Q: A lone tyrosine marks the site on this target, the RCK C-terminal domain of the putative potassium efflux antiporter KefB from Alkalimonas amylolytica.

The target reads: RGSADLLKTQQQEQLKAVLLAEGSPAIDQSLQMLDLAQYGIQLTELVRAHNRIEQPSLDMVLQENDVLVLFGSAEALEQASLVLTH

The starting nanobody reads: EVQLVESGGGLVQPGGSLTLSCAASGSSISIYNLAWYRQAPGKKRELVAGINSRGGTDYMDSVKGRFTISRDNAKNSVYLQMNSLRAEDTAVYYCTAFRLIITRGRSYRYWGQGTLVTVSS

Predicted starting complex, target first:
Amino acid sequence: RGSADLLKTQQQEQLKAVLLAEGSPAIDQSLQMLDLAQYGIQLTELVRAHNRIEQPSLDMVLQENDVLVLFGSAEALEQASLVLTH
Amino acid sequence: EVQLVESGGGLVQPGGSLTLSCAASGSSISIYNLAWYRQAPGKKRELVAGINSRGGTDYMDSVKGRFTISRDNAKNSVYLQMNSLRAEDTAVYYCTAFRLIITRGRSYRYWGQGTLVTVSS
Repeated sequence: RGSADLLKTQQQEQLKAVLLAEGSPAIDQSLQMLDLAQYGIQLTELVRAHNRIEQPSLDMVLQENDVLVLFGSAEALEQASLVLTH
Repeated sequence: EVQLVESGGGLVQPGGSLTLSCAASGSSISIYNLAWYRQAPGKKRELVAGINSRGGTDYMDSVKGRFTISRDNAKNSVYLQMNSLRAEDTAVYYCTAFRLIITRGRSYRYWGQGTLVTVSS
């Protein structure tokens, strides 16, 4: 479990689903304003009321109970998930 | 901390134009995503237009082609040019500044007090 192994794991890209619960700073923001791309995170799908929206437009406004399917490094996704769920 | 003060609201006839201004103080807006929201009586507050720190813009469908958001980082200000105004645009308009810093686990959001726009014949 060396530092090099941790860095490799954190650089591997993966998918993570994040639920926007009440209180999330993302609620009532557009995807453009949330601007996750600056952290190397791509939103691949948005799930709303059981409907999957692939490659949602940047002007889509986020709502409570939306699920964001994010793609990026494990470290970035973990950090984003913590901020987005609170 | 960012303080935001809107101005430029008023009474205007349908088809008319107004420019809303939002002056920021306390911190530079260059690192913030900026937006205008509006709230009509009895309705939910809604995002009207946004401009992020990298210059990307977005607009609600009903204002596309009529409203233009812009920012002037040197003057620490954000603007909303509203053309071809309609009665449905009547609302209190709020300026906001937003920043998400995932590496610090923080988000920041500041609101102005609002400026009233009334579109009436």

How do they meet?

A: Numbering sequentially along each chain, the binder's CDR3 lies against target Tyr39 and the helix bearing Val83, while CDR1, CDR2 and the framework cover target Asp28 through Asp35. Structures and outcomes alike are computed, with nothing measured in a lab.

Q: Suppose the binder takes valine in place of Ile101, leucine in place of Ile102 and alanine in place of Ser107. What happens?

A: Little change is predicted, so the start remains the parent, the design each step builds on. In CDR3, Leu102 trades target Ala76 for Val83 and adds a backbone hydrogen bond to target Tyr39, without evident benefit.

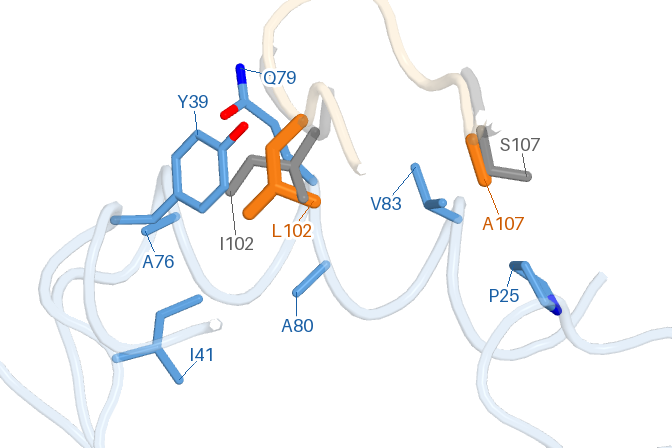
The Leu102 and Ala107 substitutions near target Pro25, Tyr39 and Val83, with old side chains gray, new ones orange and target residues blue. Dashes in these pictures mark polar contacts in a single prediction; the text counts only contacts that most of the models share.

Q: Does it bind better with isoleucine in place of Asn52, serine in place of Asp58 and leucine in place of Gly105?

A: Yes, better by prediction, and this becomes the parent. In CDR2, Ile52 and Ser58 exchange hydrogen bonds for packing around target Gln32. In CDR3, Leu105 reaches target Gln79 and Leu82, where glycine offers no side chain. Burying more surface plausibly helps, though no substitution is isolated.

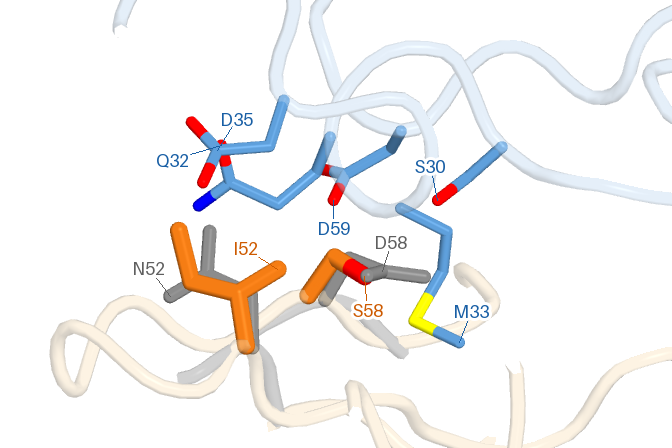
The Ser58 and Ile52 substitutions near target Ser30, Gln32 and Met33.

Q: If the parent acquires leucine in place of Ile102, alanine in place of Ser107 and leucine in place of Arg109, which way does binding move?

A: Upward, as modelled, and all three carry forward. Leu102 again bonds to target Tyr39, while Leu109 gives up arginine's hydrogen bond to target Ile27. The first two substitutions appeared without benefit earlier, which hints at position 109, but the background differs too.

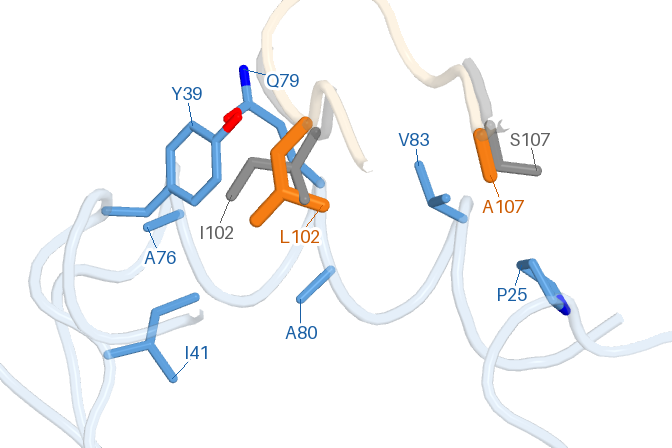
The Leu102 and Ala107 substitutions near target Pro25, Tyr39 and Ala80.

Q: Is threonine in place of Ile52, with valine in place of Ile101 and serine in place of Thr103, an upgrade?

A: No, a predicted sidegrade, and the parent stays. Thr52 keeps target Gln32 but releases Met33, while positions 101 and 103 remain peripheral.

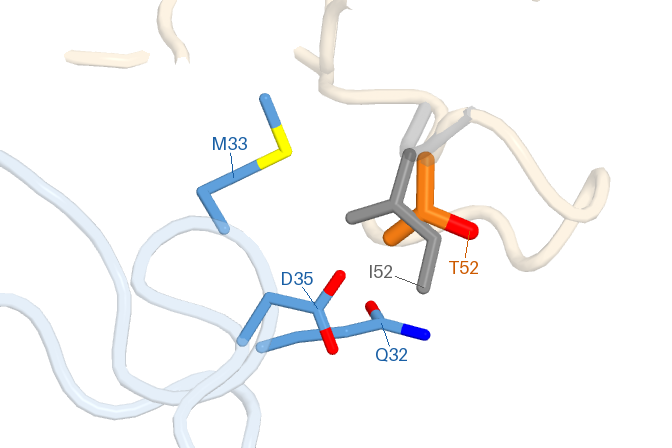
The Thr52 substitution near target Gln32 and Met33.

Q: Would the binder lose grip with phenylalanine in place of Ile52, serine in place of Thr57 and tryptophan in place of Arg106?

A: Yes, its predicted grip loosens, so these are dropped. Phe52 adds target Asp35, but position 57 loses its backbone bond to target Gln32, and framework Tyr37 leaves target Asp28. The larger ring may nudge the binder out of register.

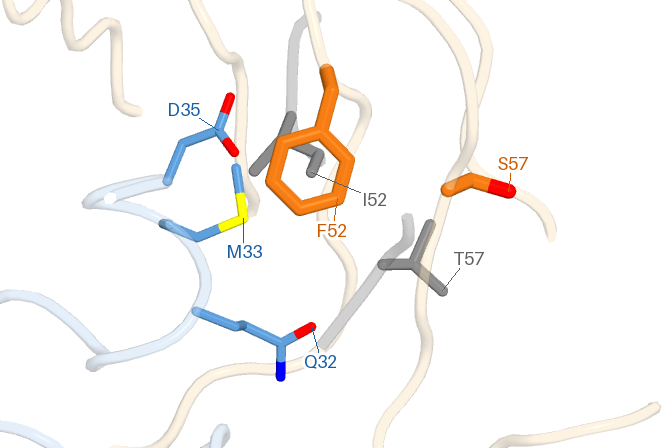
The Phe52 and Ser57 substitutions near target Gln32, Met33 and Asp35.

Q: Suppose it takes glycine in place of Arg54, serine in place of Thr103 and lysine in place of Arg106. What follows?

A: Little change is expected, and the parent stands. Glycine removes CDR2's salt bridge to target Asp35, suggesting that this charge pair is dispensable.

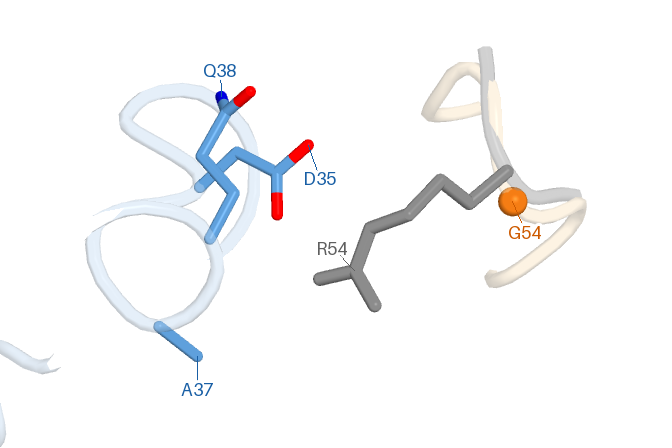
The Gly54 substitution near target Asp35, Ala37 and Gln38.

Q: Does it bind better with valine in place of Ile101, serine in place of Thr103 and lysine in place of Arg106?

A: Slightly better in the prediction, making this the parent. These CDR3 residues only graze target Tyr39, Gln79 and Val83, so the contacts don't explain the gain.

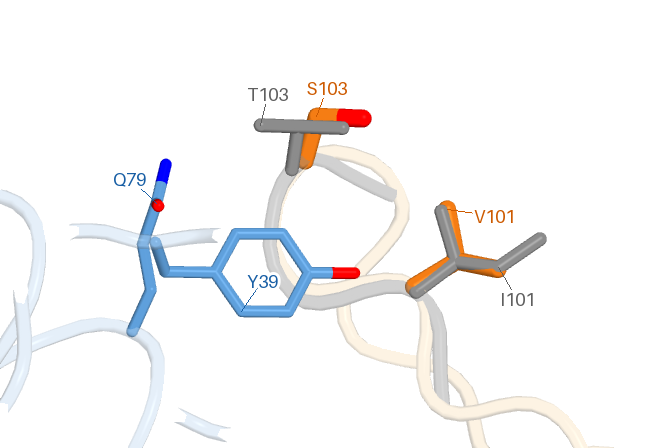
The Ser103 and Val101 substitutions near target Tyr39 and Gln79.

Q: With tryptophan in place of the binder's Leu34, lysine in place of Tyr59 and isoleucine in place of Lys106, where does binding go?

A: Downward, as computed, so the parent stays. All three hardly meet the target, yet binder Ile52 loses target Met33 and framework Lys64 loses its salt bridge to target Asp59. The harm may be indirect.

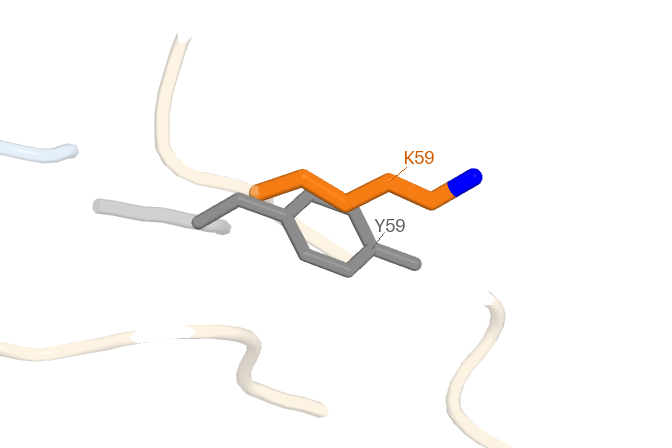
The binder's Lys59 substitution, with no target residue near enough to draw.

Q: Is aspartate in place of Ile52, with glutamate in place of Lys106 and serine in place of Ala107, an upgrade?

A: More of a sidegrade by prediction, and it isn't kept. Asp52 replaces packing with a hydrogen bond to target Gln32, so this position apparently need not be hydrophobic.

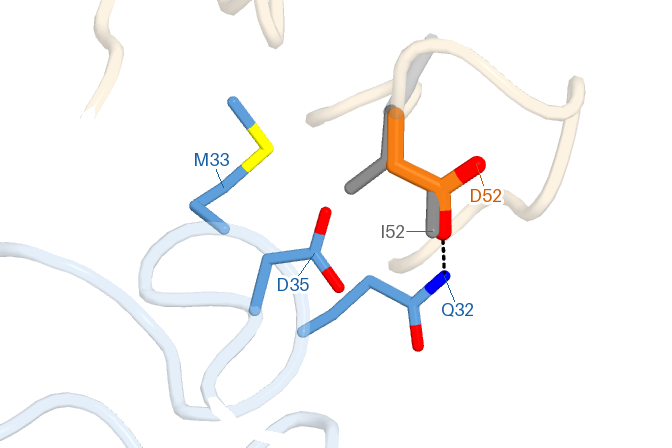
The Asp52 substitution near target Gln32, Met33 and Asp35.

Q: Would grip suffer with glycine in place of Arg54, aspartate in place of Ser58 and glutamate in place of Leu109?

A: No, modelled grip stays about the same, and the parent remains. The bridge to target Asp35 disappears again, while Asp58 hydrogen-bonds to target Ser30 and Gln32. Glu109 merely brushes target Gln29.

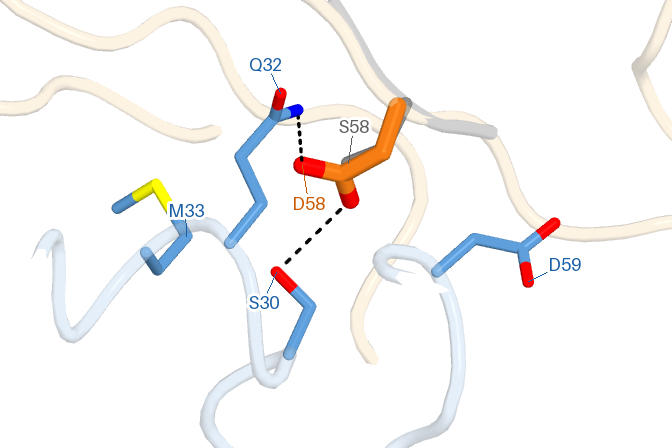
The Asp58 substitution near target Ser30, Gln32 and Asp59.

Q: Suppose the binder gets glutamate in place of its Leu34, leucine in place of Thr57 and tryptophan in place of Ala107. What then?

A: Predicted binding hardly changes, and none is kept. Position 57 holds target Gln32 through its backbone, which leucine also supplies, and Trp107 rests on target Pro25 as alanine does.

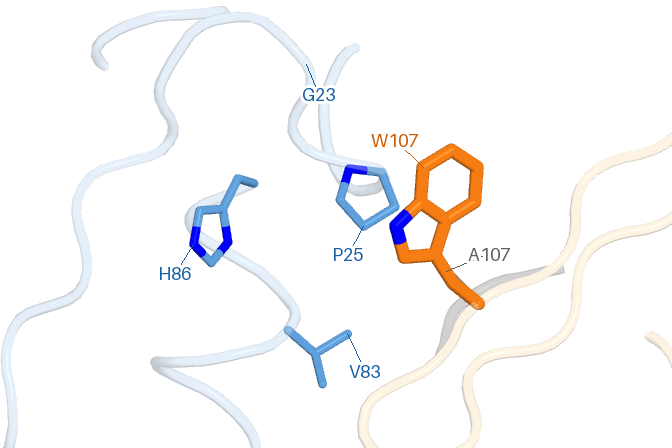
The Trp107 substitution near target Pro25, Val83 and His86.

Q: Does it bind better with aspartate in place of Val101, tyrosine in place of Leu102 and leucine in place of Ala107?

A: No, it is predicted to bind worse, so the parent holds. Tyr102 reaches further, to target Leu34, Leu36 and Leu84, and Asp101 hydrogen-bonds to target Tyr39, but binder Ala35 loses target Met33. A bulky, polar-tipped ring may fit this hydrophobic groove poorly despite touching more of it.

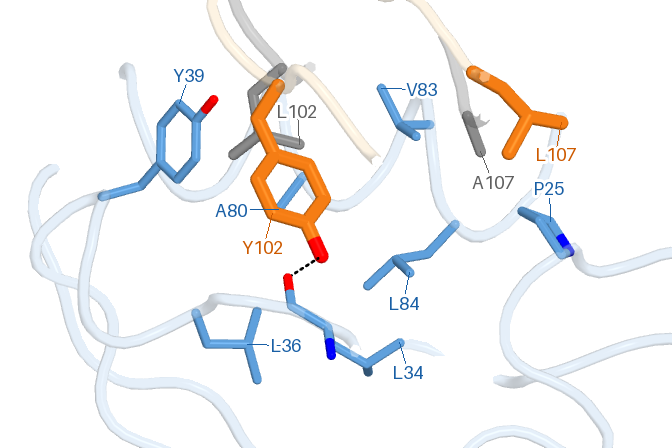
The Tyr102 and Leu107 substitutions near target Pro25, Leu34, Leu36 and Tyr39.

Q: Given tryptophan in place of Asn33, leucine in place of Ile52 and lysine in place of Arg54, which way does binding move?

A: Far downward in the prediction, and these are discarded. In CDR1, Trp33 loses asparagine's hydrogen bond to the backbone of target Met33. Binder Leu52 and Ala35 lose that methionine too, and Lys54 makes no lasting contact. Crowding by tryptophan is a plausible cause.

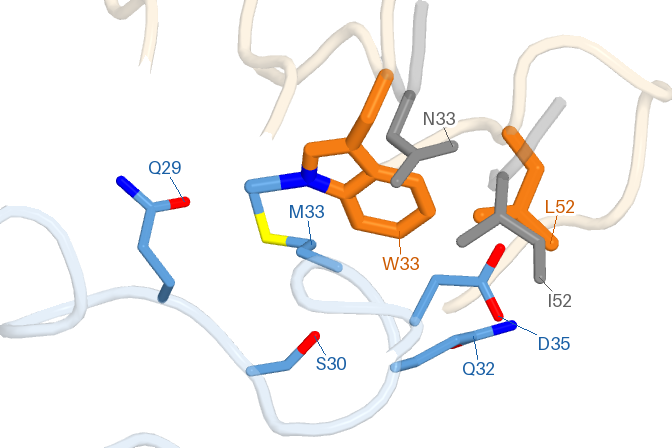
The Trp33 and Leu52 substitutions near target Gln32 and Met33.

Q: Is methionine in place of the binder's Leu34, with glutamine in place of Ile51 and methionine in place of Leu100, an upgrade?

A: No, a computed sidegrade, leaving the parent unchanged. Similarly hydrophobic, Met100 preserves CDR3's backbone bond to target Tyr39 and its packing against target Val83 and Leu84. The other two scarcely reach the target.

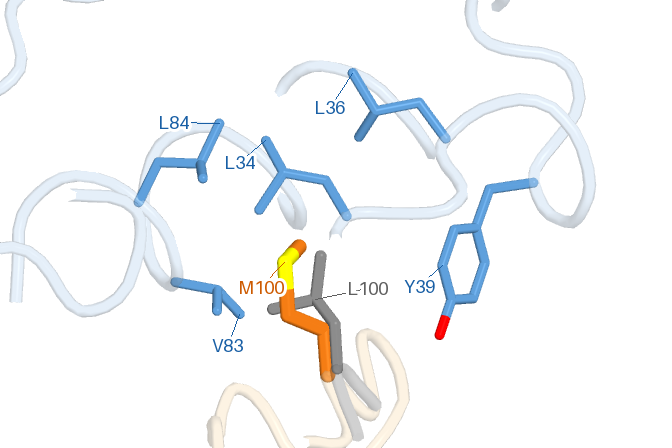
The Met100 substitution near target Tyr39, Val83 and Leu84.

Q: Would it lose grip with phenylalanine in place of Ile51, valine in place of Phe98 and isoleucine in place of Ala107?

A: Yes, a looser grip is expected, so the parent stays. CDR3's Phe98 spans target Gln29, Met33 and Leu34, whereas valine reaches only the methionine. Ile107 gains packing, apparently too little to compensate.

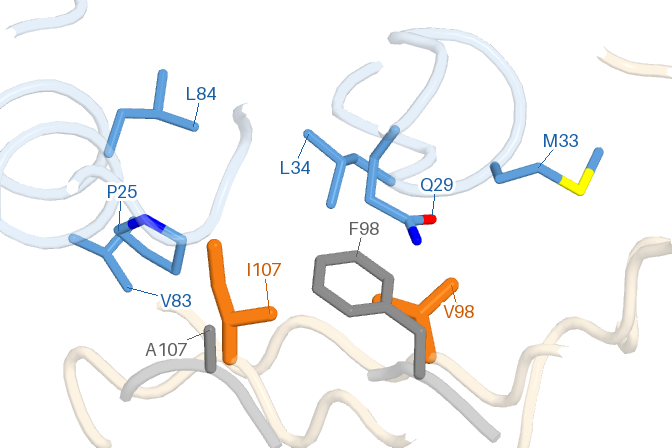
The Val98 and Ile107 substitutions near target Pro25, Gln29, Met33 and Leu34.

Q: Suppose it takes phenylalanine in place of Val101, valine in place of Leu102 and glycine in place of Leu105. What happens?

A: Modelled binding weakens, and none carries forward. Val102 falls short of target Val83, and Gly105 surrenders packing against target Gln79, Leu82 and Val83. Uncovering that helix probably explains the loss.

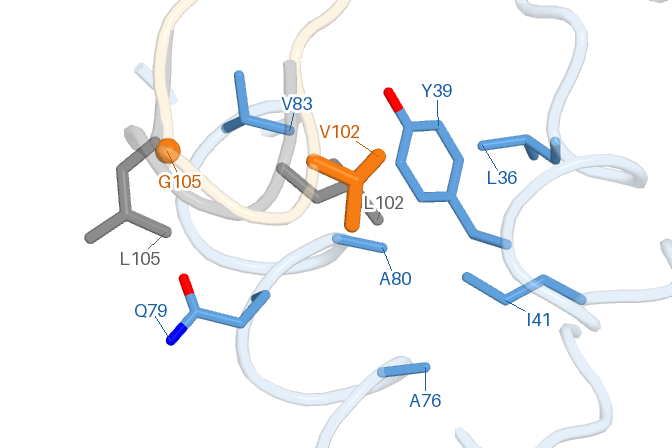
The Val102 and Gly105 substitutions near target Tyr39, Gln79 and Val83.

Q: Does it bind better with serine in place of Asn33, serine in place of Thr57 and isoleucine in place of Leu102?

A: No, about the same by prediction, and the parent remains. Small, polar Ser33 preserves the hydrogen bond to target Met33. Ile102 still lies against target Tyr39, though without the backbone bond.

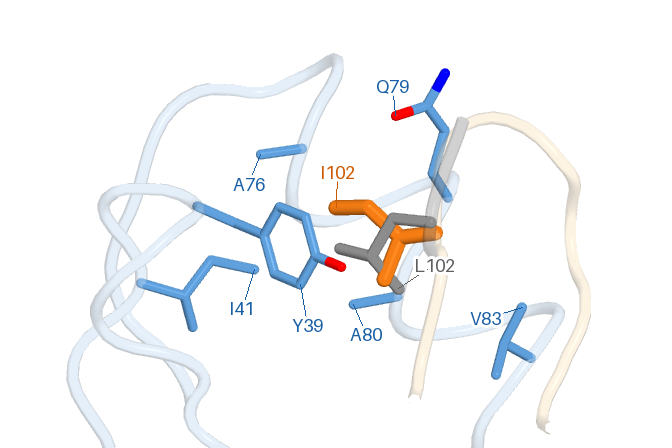
The Ile102 substitution near target Tyr39, Ala76 and Ala80.

Q: With tyrosine in place of the binder's Leu34, serine in place of Ile52 and tyrosine in place of Ser58, where does binding go?

A: Steeply downward, as modelled, so these are dropped. Positions 52 and 58 both release target Gln32. Tyr58 settles on target Ser30 and Val61, which framework Leu47 loses, suggesting that the ring displaces it.

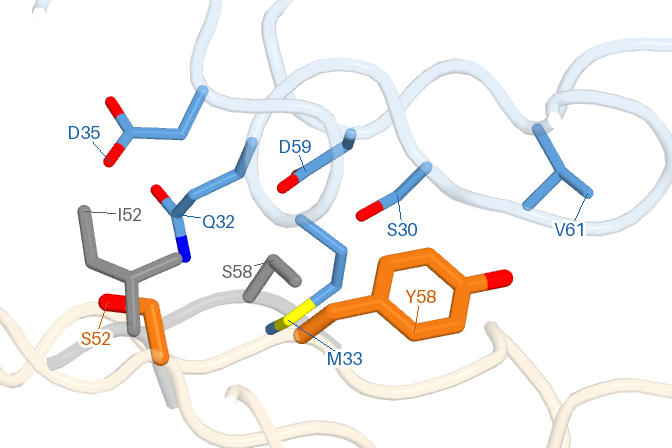
The Tyr58 and Ser52 substitutions near target Ser30, Gln32 and Val61.

Q: Is isoleucine in place of the binder's Leu34, with arginine in place of Tyr59 and tyrosine in place of Leu105, an upgrade?

A: No, a predicted sidegrade, and the parent stands. Tyr105 still covers target Gln79 and Leu82, so a ring seems acceptable there. Binder Lys64 loses its bridge to target Asp59 without evident cost.

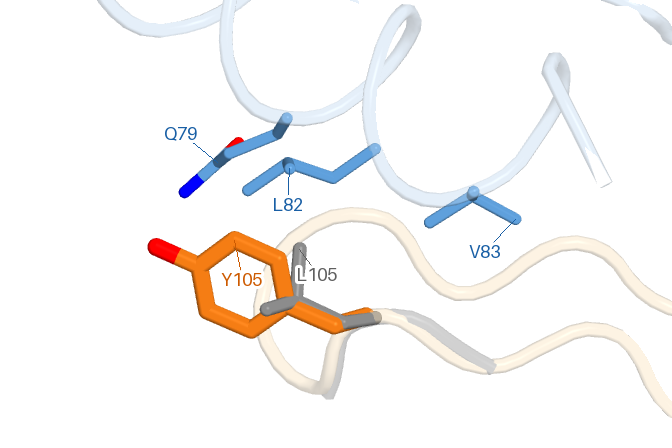
The Tyr105 substitution near target Gln79, Leu82 and Val83.

Q: Which design comes out best?

A: The one from the seventh step, predicted to bind far better than the start, with a confidently modelled interface. It carries Ile52, Ser58, Val101, Leu102, Ser103, Leu105, Lys106, Ala107 and Leu109.

It reads: EVQLVESGGGLVQPGGSLTLSCAASGSSISIYNLAWYRQAPGKKRELVAGIISRGGTSYMDSVKGRFTISRDNAKNSVYLQMNSLRAEDTAVYYCTAFRLVLSRLKAYLYWGQGTLVTVSS

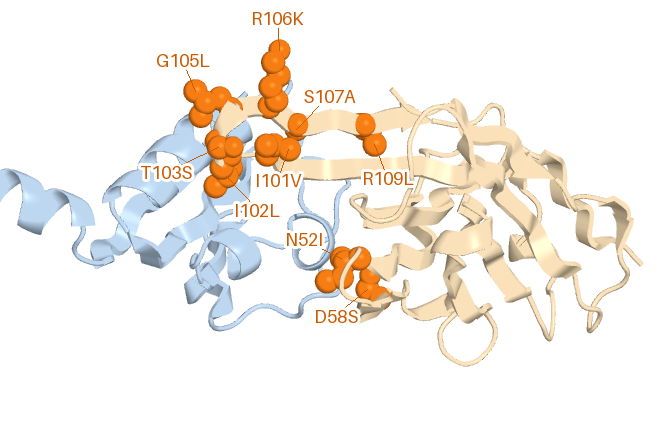
The whole final complex, with the target pale blue, the binder pale orange and side chains that differ from the start as orange spheres.

Q: What does this target want from a binder?

A: Substitutions come in groups, so individual roles are inferred. The predictions favor a hydrophobic CDR3 against target Tyr39 and the Gln79 to Leu84 helix: leucine or methionine at 100, leucine or isoleucine at 102, and leucine or tyrosine at 105. Around target Gln32 and Met33, they favor binder Phe98 and small polar side chains at 33 and 58, with framework Tyr37 and Leu47 left seated. Binder position 52 accepts isoleucine, threonine or aspartate, 107 is permissive, and the salt bridges look individually optional.

They disfavor combinations that put aromatic rings at binder positions 33, 34, 52, 58 or 102, or that shrink Phe98, Leu102 or Leu105. Extra contact seems worthwhile only where it leaves the neighboring contacts intact.